Substitutions in a nanobody against a rice HMA domain-containing protein

The target was an HMA domain-containing protein from Oryza.

Target sequence: MKQKIVIKACMPCDGCRSKALGVAAKADGVISMAITGDDKDRLEVVGVGVDVTCLVICLRKKVRYAEN

Starting nanobody, numbered sequentially along the chain: QVQLQESGGGLVQAGGSLTLSCAVSGLIDSIDGVGWFRQAPGKEREFVAAIILSDGAAYYTDSVKGRFTISRDNAKNTVFLQMNSLKPEDTAVYYCAAVRKSDIIVYFDEASYNYWGQGTQVTVSS

Predicted structure:
Amino acid sequence: MKQKIVIKACMPCDGCRSKALGVAAKADGVISMAITGDDKDRLEVVGVGVDVTCLVICLRKKVRYAEN
Amino acid sequence: QVQLQESGGGLVQAGGSLTLSCAVSGLIDSIDGVGWFRQAPGKEREFVAAIILSDGAAYYTDSVKGRFTISRDNAKNTVFLQMNSLKPEDTAVYYCAAVRKSDIIVYFDEASYNYWGQGTQVTVSS
């Protein structure tokens, strides 16, 4: 069954958002992804069998470094 | 720090409607969003809907999409779940929950939610 996952993450710049999309695109089971929200701080992912824990771990690494 | 109180549950016939309320008190400015979860007898608790307080964006599980609407009364710090076209499969204890502002939030995951209400029973008879 398809699942919709909405993750809020700090993505203050275009580079941070591009890195977040890249993380989602590499994850197994992802069908589509988009950056949403008024502040562009939400990553919406639609997929089947997506490992949300792994996705969050990878996002923390990429987002944290981009903020520096 | 944050307290949640559900109300509005009850018995209703299939096809009917109910409105659940979640009164939020305490450190409301520390909260990113409010969600509703439900637990049917013998089942795991499942995500129903969430509203993000900053911009009012709402998200729903597929089985309730088009039938349930989550909303907020800004003046009263109350979140509502309008439940229409109720089915017997909607019978459950409904919990409201709040998630603190943080760097990463997964809105569909109950583990993201820090504060929980006591639950209100909704029973849909055929």
């Amino acid at each position: 069954m398809k699942q919709k996952i909405v993750i809020k993450a700090c993505m203050p710049c275009d580079g941070c958002r591009s890195k977040a999309l890249g993380v989602a695109a590499k994850a197994d089971g992802v069908i589509s992804m988009a950056i949403t929200g008024d502040d562009k701080d939400r990553l919406e992912v639609v997929g089947v069998g997506v490992d949300v824990t792994c996705l969050v771990i990878c996002l923390r690494k990429k987002v944290r470094y981009a903020e520096n | 720090q944050v307290q949640l109180q559900e109300s509005g549950g009850g018995l209703v016939q299939a096809g009917g409607s109910l409105t659940l309320s979640c009164a939020v008190s305490g450190l409301i400015d520390s909260i990113d969003g409010v969600g509703w979860f439900r637990q049917a007898p013998g089942k795991e608790r499942e995500f129903v809907a969430a509203i993000i307080l900053s911009d009012g964006a709402a998200y729903y599980t597929d089985s309730v999409k088009g039938r349930f609407t989550i909303s907020r009364d800004n003046a009263k710090n109350t979140v509502f779940l309008q439940m229409n076209s109720l089915k017997p499969e909607d019978t459950a204890v409904y919990y409201c929950a709040a998630v603190r502002k943080s760097d990463i939030i997964v809105y569909f995951d109950e583990a993201s939610y820090n504060y929980w209400g006591q639950g209100t029973q909704v029973t849909v008879s055929s």

All structures and effects described here were computed predictions and may not reflect real binding.

The first substitution, p.Tyr59Asn in the nanobody's CDR2, seemed to diminish predicted affinity. Neither the starting design nor the mutant could be placed confidently on the target, so no contact explained the cost of trading an aromatic ring for a small amide. The starting design remained the template, the best design so far and the parent of the next mutant.

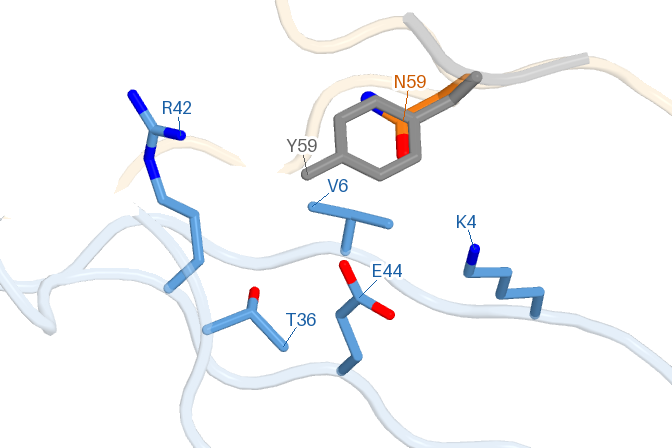
The p.Tyr59Asn site, with the old side chain in gray, the new one in orange, and target residues including Val6, Arg42 and Glu44 in blue. Here and below, any dashes link polar atoms that lie close in one sampled model; only those that persist from model to model count as bonds in the text.

The predicted consequence of p.Phe108Asn with p.Asp109Tyr, both in CDR3, was strengthened binding. A defined pose emerged, in which Asn108 hydrogen-bonded to the backbone of target Lys4 and Val6 and lay against target Ile5, while Tyr109 rested on Val52 in a target helix. An amide suits exposed strand backbone, and a ring suits a nonpolar patch, though neither substitution was tested alone. Both entered the template.

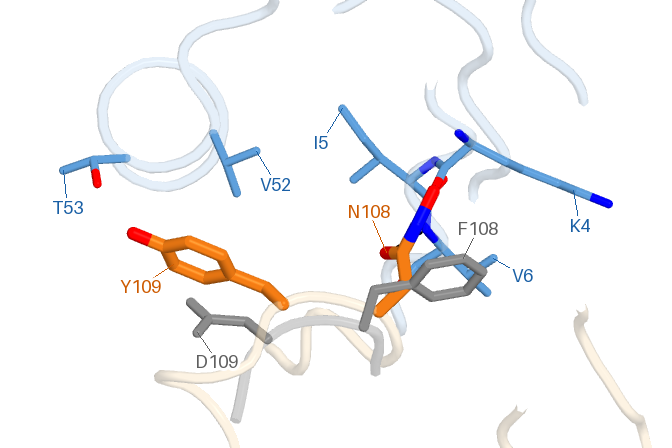
The p.Phe108Asn and p.Asp109Tyr sites with target Lys4, Ile5, Val6 and Val52.

Applied to the template, p.Tyr59Trp in CDR2 with p.Ile105Glu in CDR3 disfavored modelled binding. Tyr59 had touched target Val6, and Ile105 had packed against target Lys8 while pairing with its backbone. Glutamate might have attracted that lysine, yet the mutant had no reliable pose. Either substitution could have been responsible, and both were dropped.

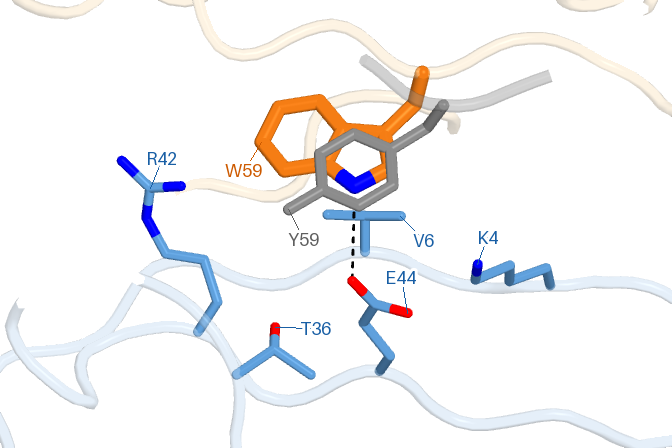
The p.Tyr59Trp site with target Val6, Arg42 and Glu44.

According to the structural model, p.Ile52Ser in CDR2 increased binding to the target. Isoleucine had leaned on target Arg42, whereas serine hydrogen-bonded to it. Binder Ser54 gained a hydrogen bond to target Lys8, and binder Tyr107 shifted its packing from target Val6 to Arg42. A small polar side chain apparently suited this basic patch, even though binder Asp55 now approached the like-charged target Asp41. Ser52 was kept.

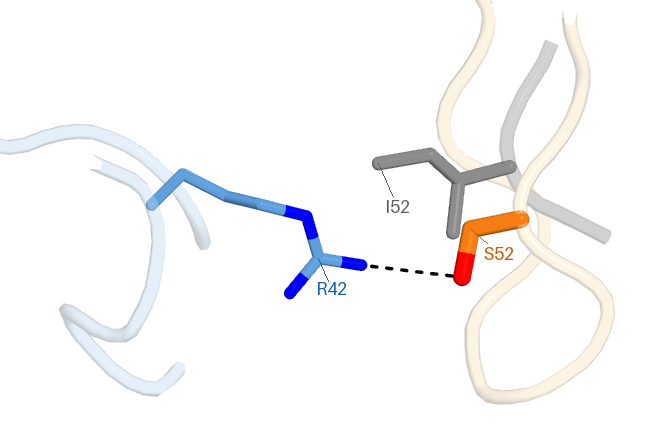
The p.Ile52Ser site with target Arg42.

The CDR3 mutant carrying p.Val106Asn and p.Tyr107Arg, set against the template, was predicted to be a far weaker binder. Val106 had contacted target Ile7 and Val52, while Tyr107 had paired with the backbone of target Val6 and lain against target Lys8 and Arg42. The pose became uncertain, plausibly because an amide met nonpolar residues or an arginine met positive charges. The template stood.

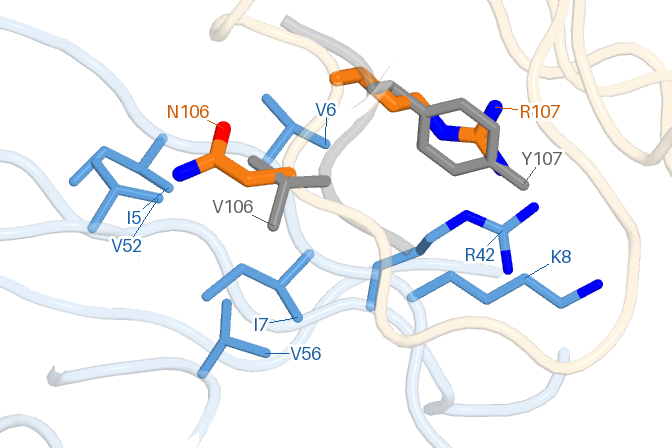
The p.Val106Asn and p.Tyr107Arg mutant laid onto the template's pose, with target Ile7, Lys8, Arg42 and Val52.

In CDR2, p.Tyr59Leu seemed to diminish predicted affinity sharply. Tyrosine had both covered target Val6 and hydrogen-bonded to target Arg42. The leucine mutant found no dependable placement and was discarded, suggesting that hydrophobicity alone was insufficient here.

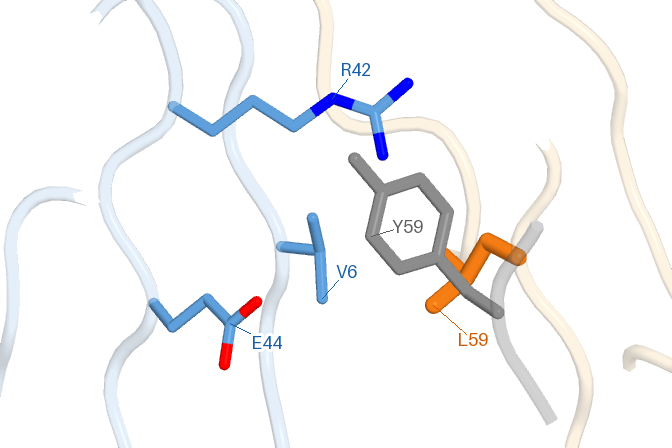
The p.Tyr59Leu site with target Val6, Arg42 and Glu44.

The computed consequence of p.Ser52Tyr in CDR2 with p.Tyr109Leu in CDR3 was greatly weakened binding. Ser52 had hydrogen-bonded to target Arg42, and Tyr109 had covered target Val52. Crowding at the first site or loss of the ring at the second might explain why no clear pose remained. Neither was retained.

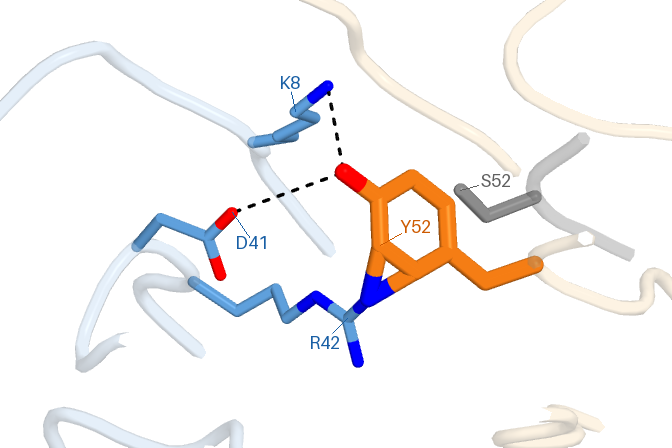
The p.Ser52Tyr site with target Lys8, Asp41 and Arg42.

Applied together to the template, p.Ser52Lys, p.Ser102Asn and p.Tyr107Glu strongly disfavored predicted binding. Lysine brought positive charge to a position facing target Arg42, and glutamate removed the ring that had lain on target Lys8 and Arg42. Ser102 in CDR3 had only grazed target Arg60. The mutant lacked a trustworthy pose and was set aside, with the three effects unresolved.

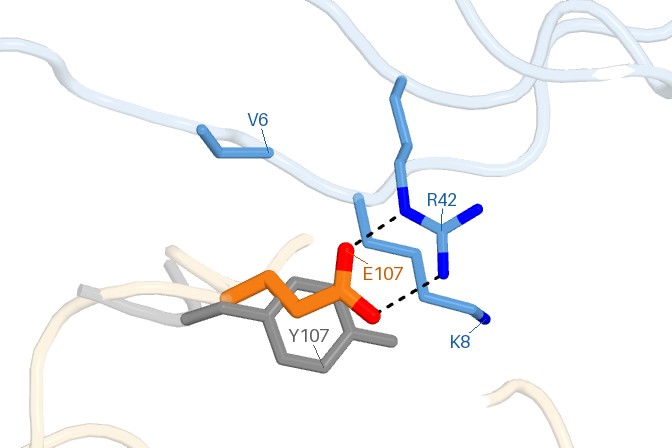
The p.Tyr107Glu site with target Val6, Lys8 and Arg42.

According to the model, p.Ser52Asp, p.Ser54Asp and p.Asn108Asp together greatly decreased binding. The two CDR2 serines had hydrogen-bonded to target Arg42 and Lys8, so acids might have looked complementary. Aspartate at 108, however, could not donate side-chain hydrogen bonds to the target backbone at Lys4 and Val6, one possible reason the pose became unreliable. The template was unchanged.

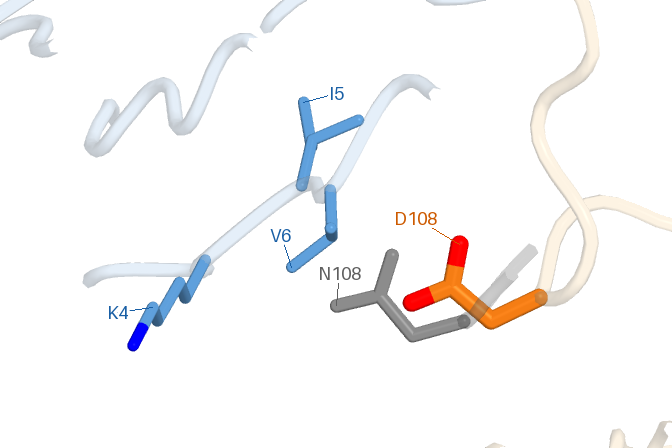
The p.Asn108Asp site with target Lys4, Ile5 and Val6.

The mutant combining p.Asp32Tyr in CDR1 and p.Asp103Glu in CDR3 was expected to bind far more weakly than the template. Asp32 had formed a salt bridge with target Lys8, and Asp103 with target Arg60 and Arg64. Removing one charge and extending the reach of the other may have disrupted these pairings. No convincing complex was obtained, and both were dropped.

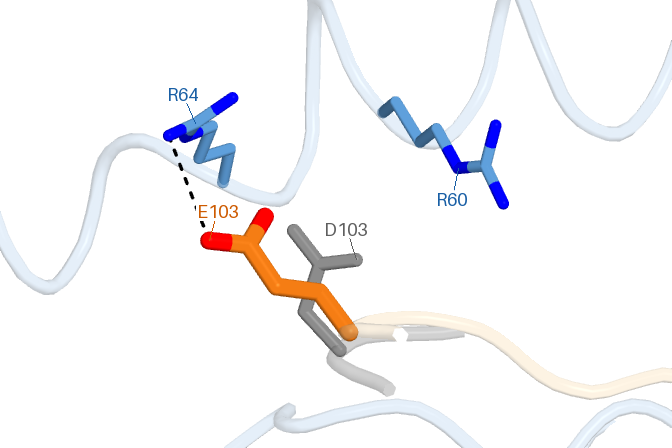
The p.Asp103Glu site with target Arg60 and Arg64.

Together, p.Ser52Trp and p.Ile105Thr seemed to diminish computed affinity. Trp52 packed against target Lys8 and Arg42 but gave up the hydrogen bond to the arginine. Thr105 kept the backbone pairing with target Lys8 without isoleucine's packing. Binder Ser54, Val106 and Tyr107 also lost contacts with target Lys8, Ile7 and Arg42, respectively. The new ring apparently did not repay these losses, and the template stood.

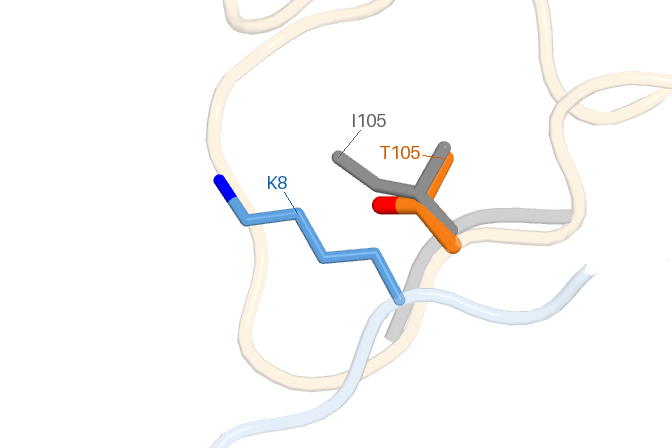
The p.Ile105Thr site with target Lys8.

The predicted consequence of p.Ile104Phe in CDR3 was severely weakened binding. Isoleucine had nestled against Val56, Leu59 and Arg60 on a target helix. A rigid, larger ring probably fitted that space poorly, since the mutant could not be positioned with confidence. Ile104 stayed.

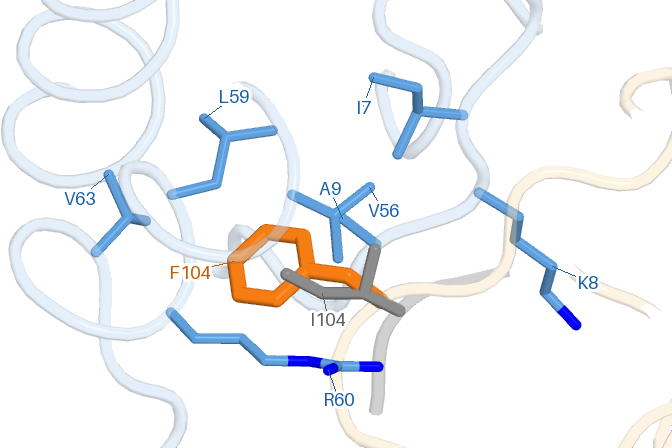
The p.Ile104Phe site with target Ala9, Val56, Leu59 and Arg60.

Applied to the template, p.Ile105Leu in CDR3 favored modelled binding. Leucine preserved both the backbone pairing and the packing with target Lys8, and neighboring binder Ile104 gained a backbone hydrogen bond to target Arg60. Moving the side-chain branch away from the backbone may have let the loop settle better. Leu105 joined the template.

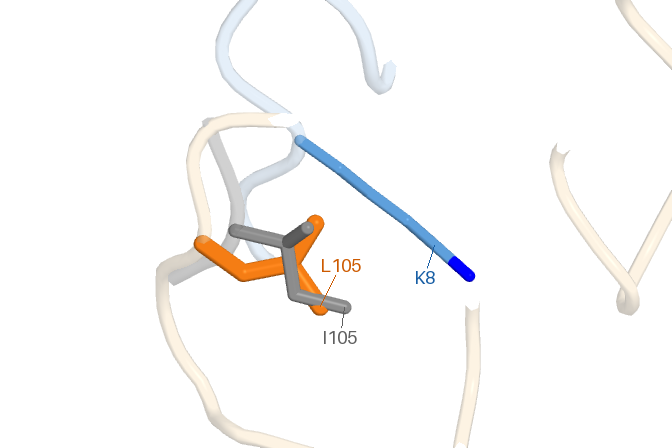
The p.Ile105Leu site with target Lys8.

According to the model, p.Asp103Phe with p.Asn108Asp decreased binding drastically. Asp103 had paired with the backbone of target Cys10 and formed salt bridges with target Arg60 and Arg64, while Asn108 had held the target backbone at Lys4 and Val6. Polar anchors at both ends of this CDR3 segment were thus altered, and either change might have cost the mutant its defined pose. Neither was kept.

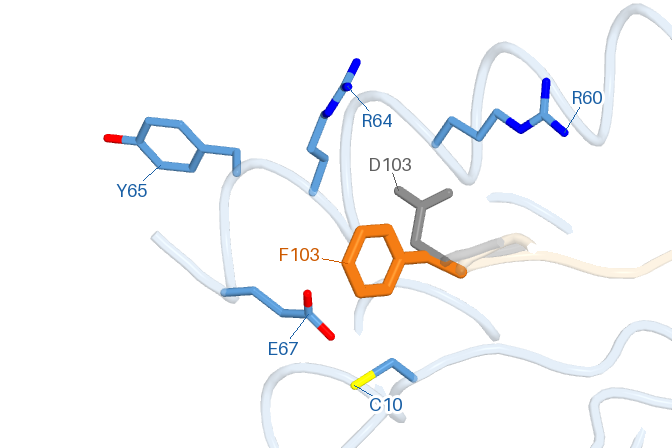
The p.Asp103Phe site with target Cys10, Arg60 and Arg64.

The p.Ile104Tyr mutant, set against the template, was a far weaker binder in the prediction. Isoleucine had fitted among target Ala9, Leu59 and Arg60, and tyrosine left no credible pose. As with phenylalanine, the site seemed to prefer a compact aliphatic group to a ring, and Ile104 remained.

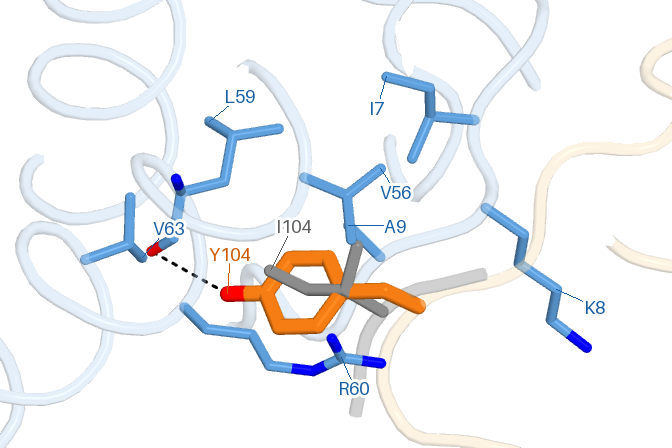
The p.Ile104Tyr site with target Ala9, Val56, Leu59 and Arg60.

Combining p.Ser52Asp and p.Tyr107Phe seemed to diminish predicted affinity greatly. Asp52 formed salt bridges with target Lys8 and Arg42, but binder Asp32 lost its own bridge to that lysine. Phe107 still touched target Lys8 but lost the backbone pairing with target Val6 and the packing against target Arg42. Binder Ile104 also lost its contact with target Ala9 and its hydrogen bond to target Arg60. New charge pairs apparently could not offset a loosened CDR3, and the mutant was discarded.

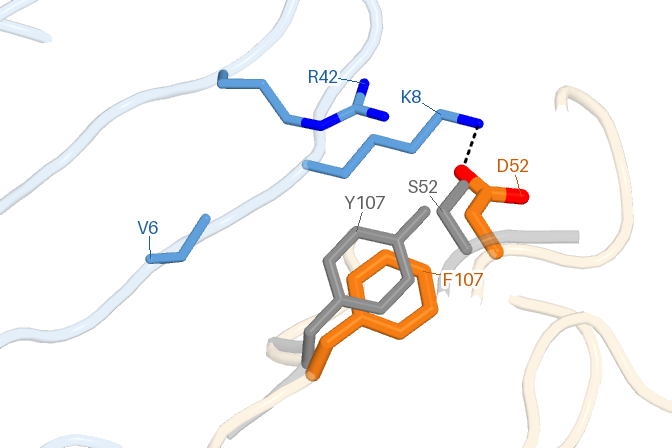
The p.Tyr107Phe and p.Ser52Asp sites with target Val6, Lys8 and Arg42.

The computed consequence of p.Tyr59Leu, now on the template containing Leu105, was again much weaker binding. With tyrosine's contacts to target Val6 and Arg42 removed, the placement became uncertain, reinforcing the inference that leucine could not stand in for this aromatic residue. The template stood.

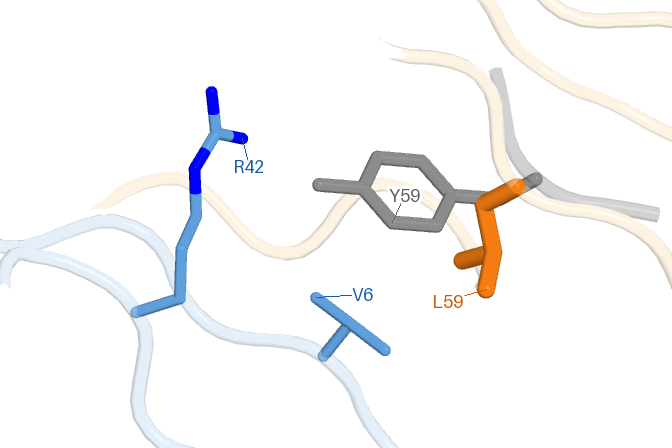
The p.Tyr59Leu site with target Val6 and Arg42.

Applied to the template, p.Gly33Leu in CDR1 with p.Ser54Pro in CDR2 favored predicted binding. Position 33 made no lasting target contact before or after, and proline gave up serine's hydrogen bond to target Lys8. Binder Asp55 switched its salt bridge from target Arg42 to Lys8 and neared the like-charged target Asp39, while binder Asp32 lost its bridge. Binder Ser52 traded its bond to target Arg42 for packing against Lys8. These exchanges did not clearly explain the gain, although stiffer loops might have contributed. Both substitutions were carried forward.

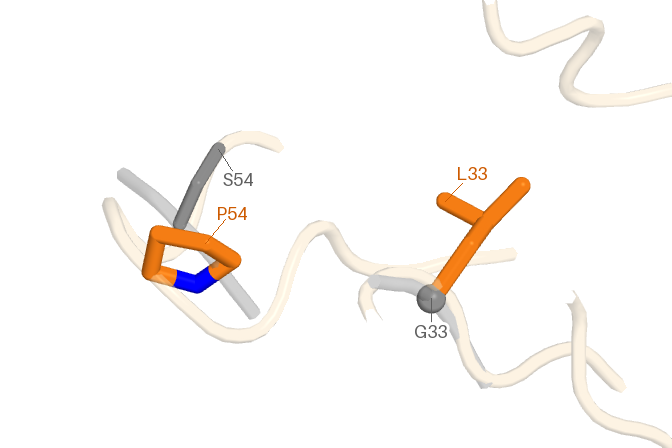
The p.Ser54Pro and p.Gly33Leu sites, with the old binder laid onto the new pose and no target residue near enough to draw.

According to the model, p.Ala58Thr and p.Tyr59Trp in CDR2, with p.Val99Glu in CDR3, increased binding. Trp59 spread across target Val6 and Arg42, where the template's tyrosine had touched only Val6. Thr58 merely brushed target Arg42, losing alanine's backbone hydrogen bond, and position 99 had no persistent target contact in either form. Binder Asp103 exchanged its salt bridges with target Arg60 and Arg64 for backbone pairing and packing with target Cys10. Binder Ile104 regained its backbone bond to target Arg60, while binder Leu105 lost its packing against target Lys8. The broader ring may have helped, but its effect was not isolated. All three were kept.

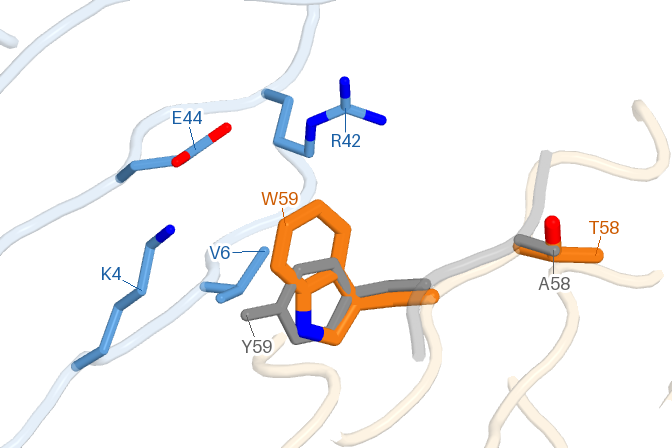
The p.Tyr59Trp and p.Ala58Thr sites with target Lys4, Val6, Arg42 and Glu44.

This last mutant was the best design overall, with a confidently modelled interface and far better predicted binding than the start.

Final sequence: QVQLQESGGGLVQAGGSLTLSCAVSGLIDSIDLVGWFRQAPGKEREFVAAISLPDGATWYTDSVKGRFTISRDNAKNTVFLQMNSLKPEDTAVYYCAAERKSDILVYNYEASYNYWGQGTQVTVSS

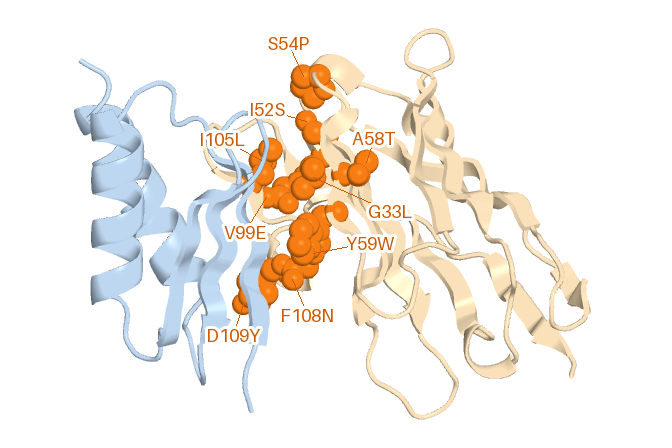
The final complex, with the target in pale blue, the binder in pale orange, and side chains differing from the start as orange spheres.

The predictions favored a binder whose CDR3 ran along the target strand, with Asp103, Leu105 and Tyr107 pairing backbone to backbone with target Cys10, Lys8 and Val6. On this segment they favored a compact aliphatic residue at 104 against the target helix, leucine at 105, nonpolar Val106 on target Ile7, and tyrosine at 107. An amide at 108 bonded to the target backbone and a ring at 109 covered target Val52, two features gained as a pair. In CDR2, they favored small, neutral serine at 52 and an aromatic residue at 59 over target Val6 and Arg42, with Asp55 pairing with target Lys8.

The clearest things to avoid were aromatic rings at binder position 104 and leucine or asparagine at 59. Bulky or charged residues at 52, polar ones at 105 or 106, replacements of Tyr107, and aspartate at 108 were also disfavored, though tested only in combinations. Overall, the predictions appeared to reward backbone pairing and close fit more than extra salt bridges to the target's basic residues.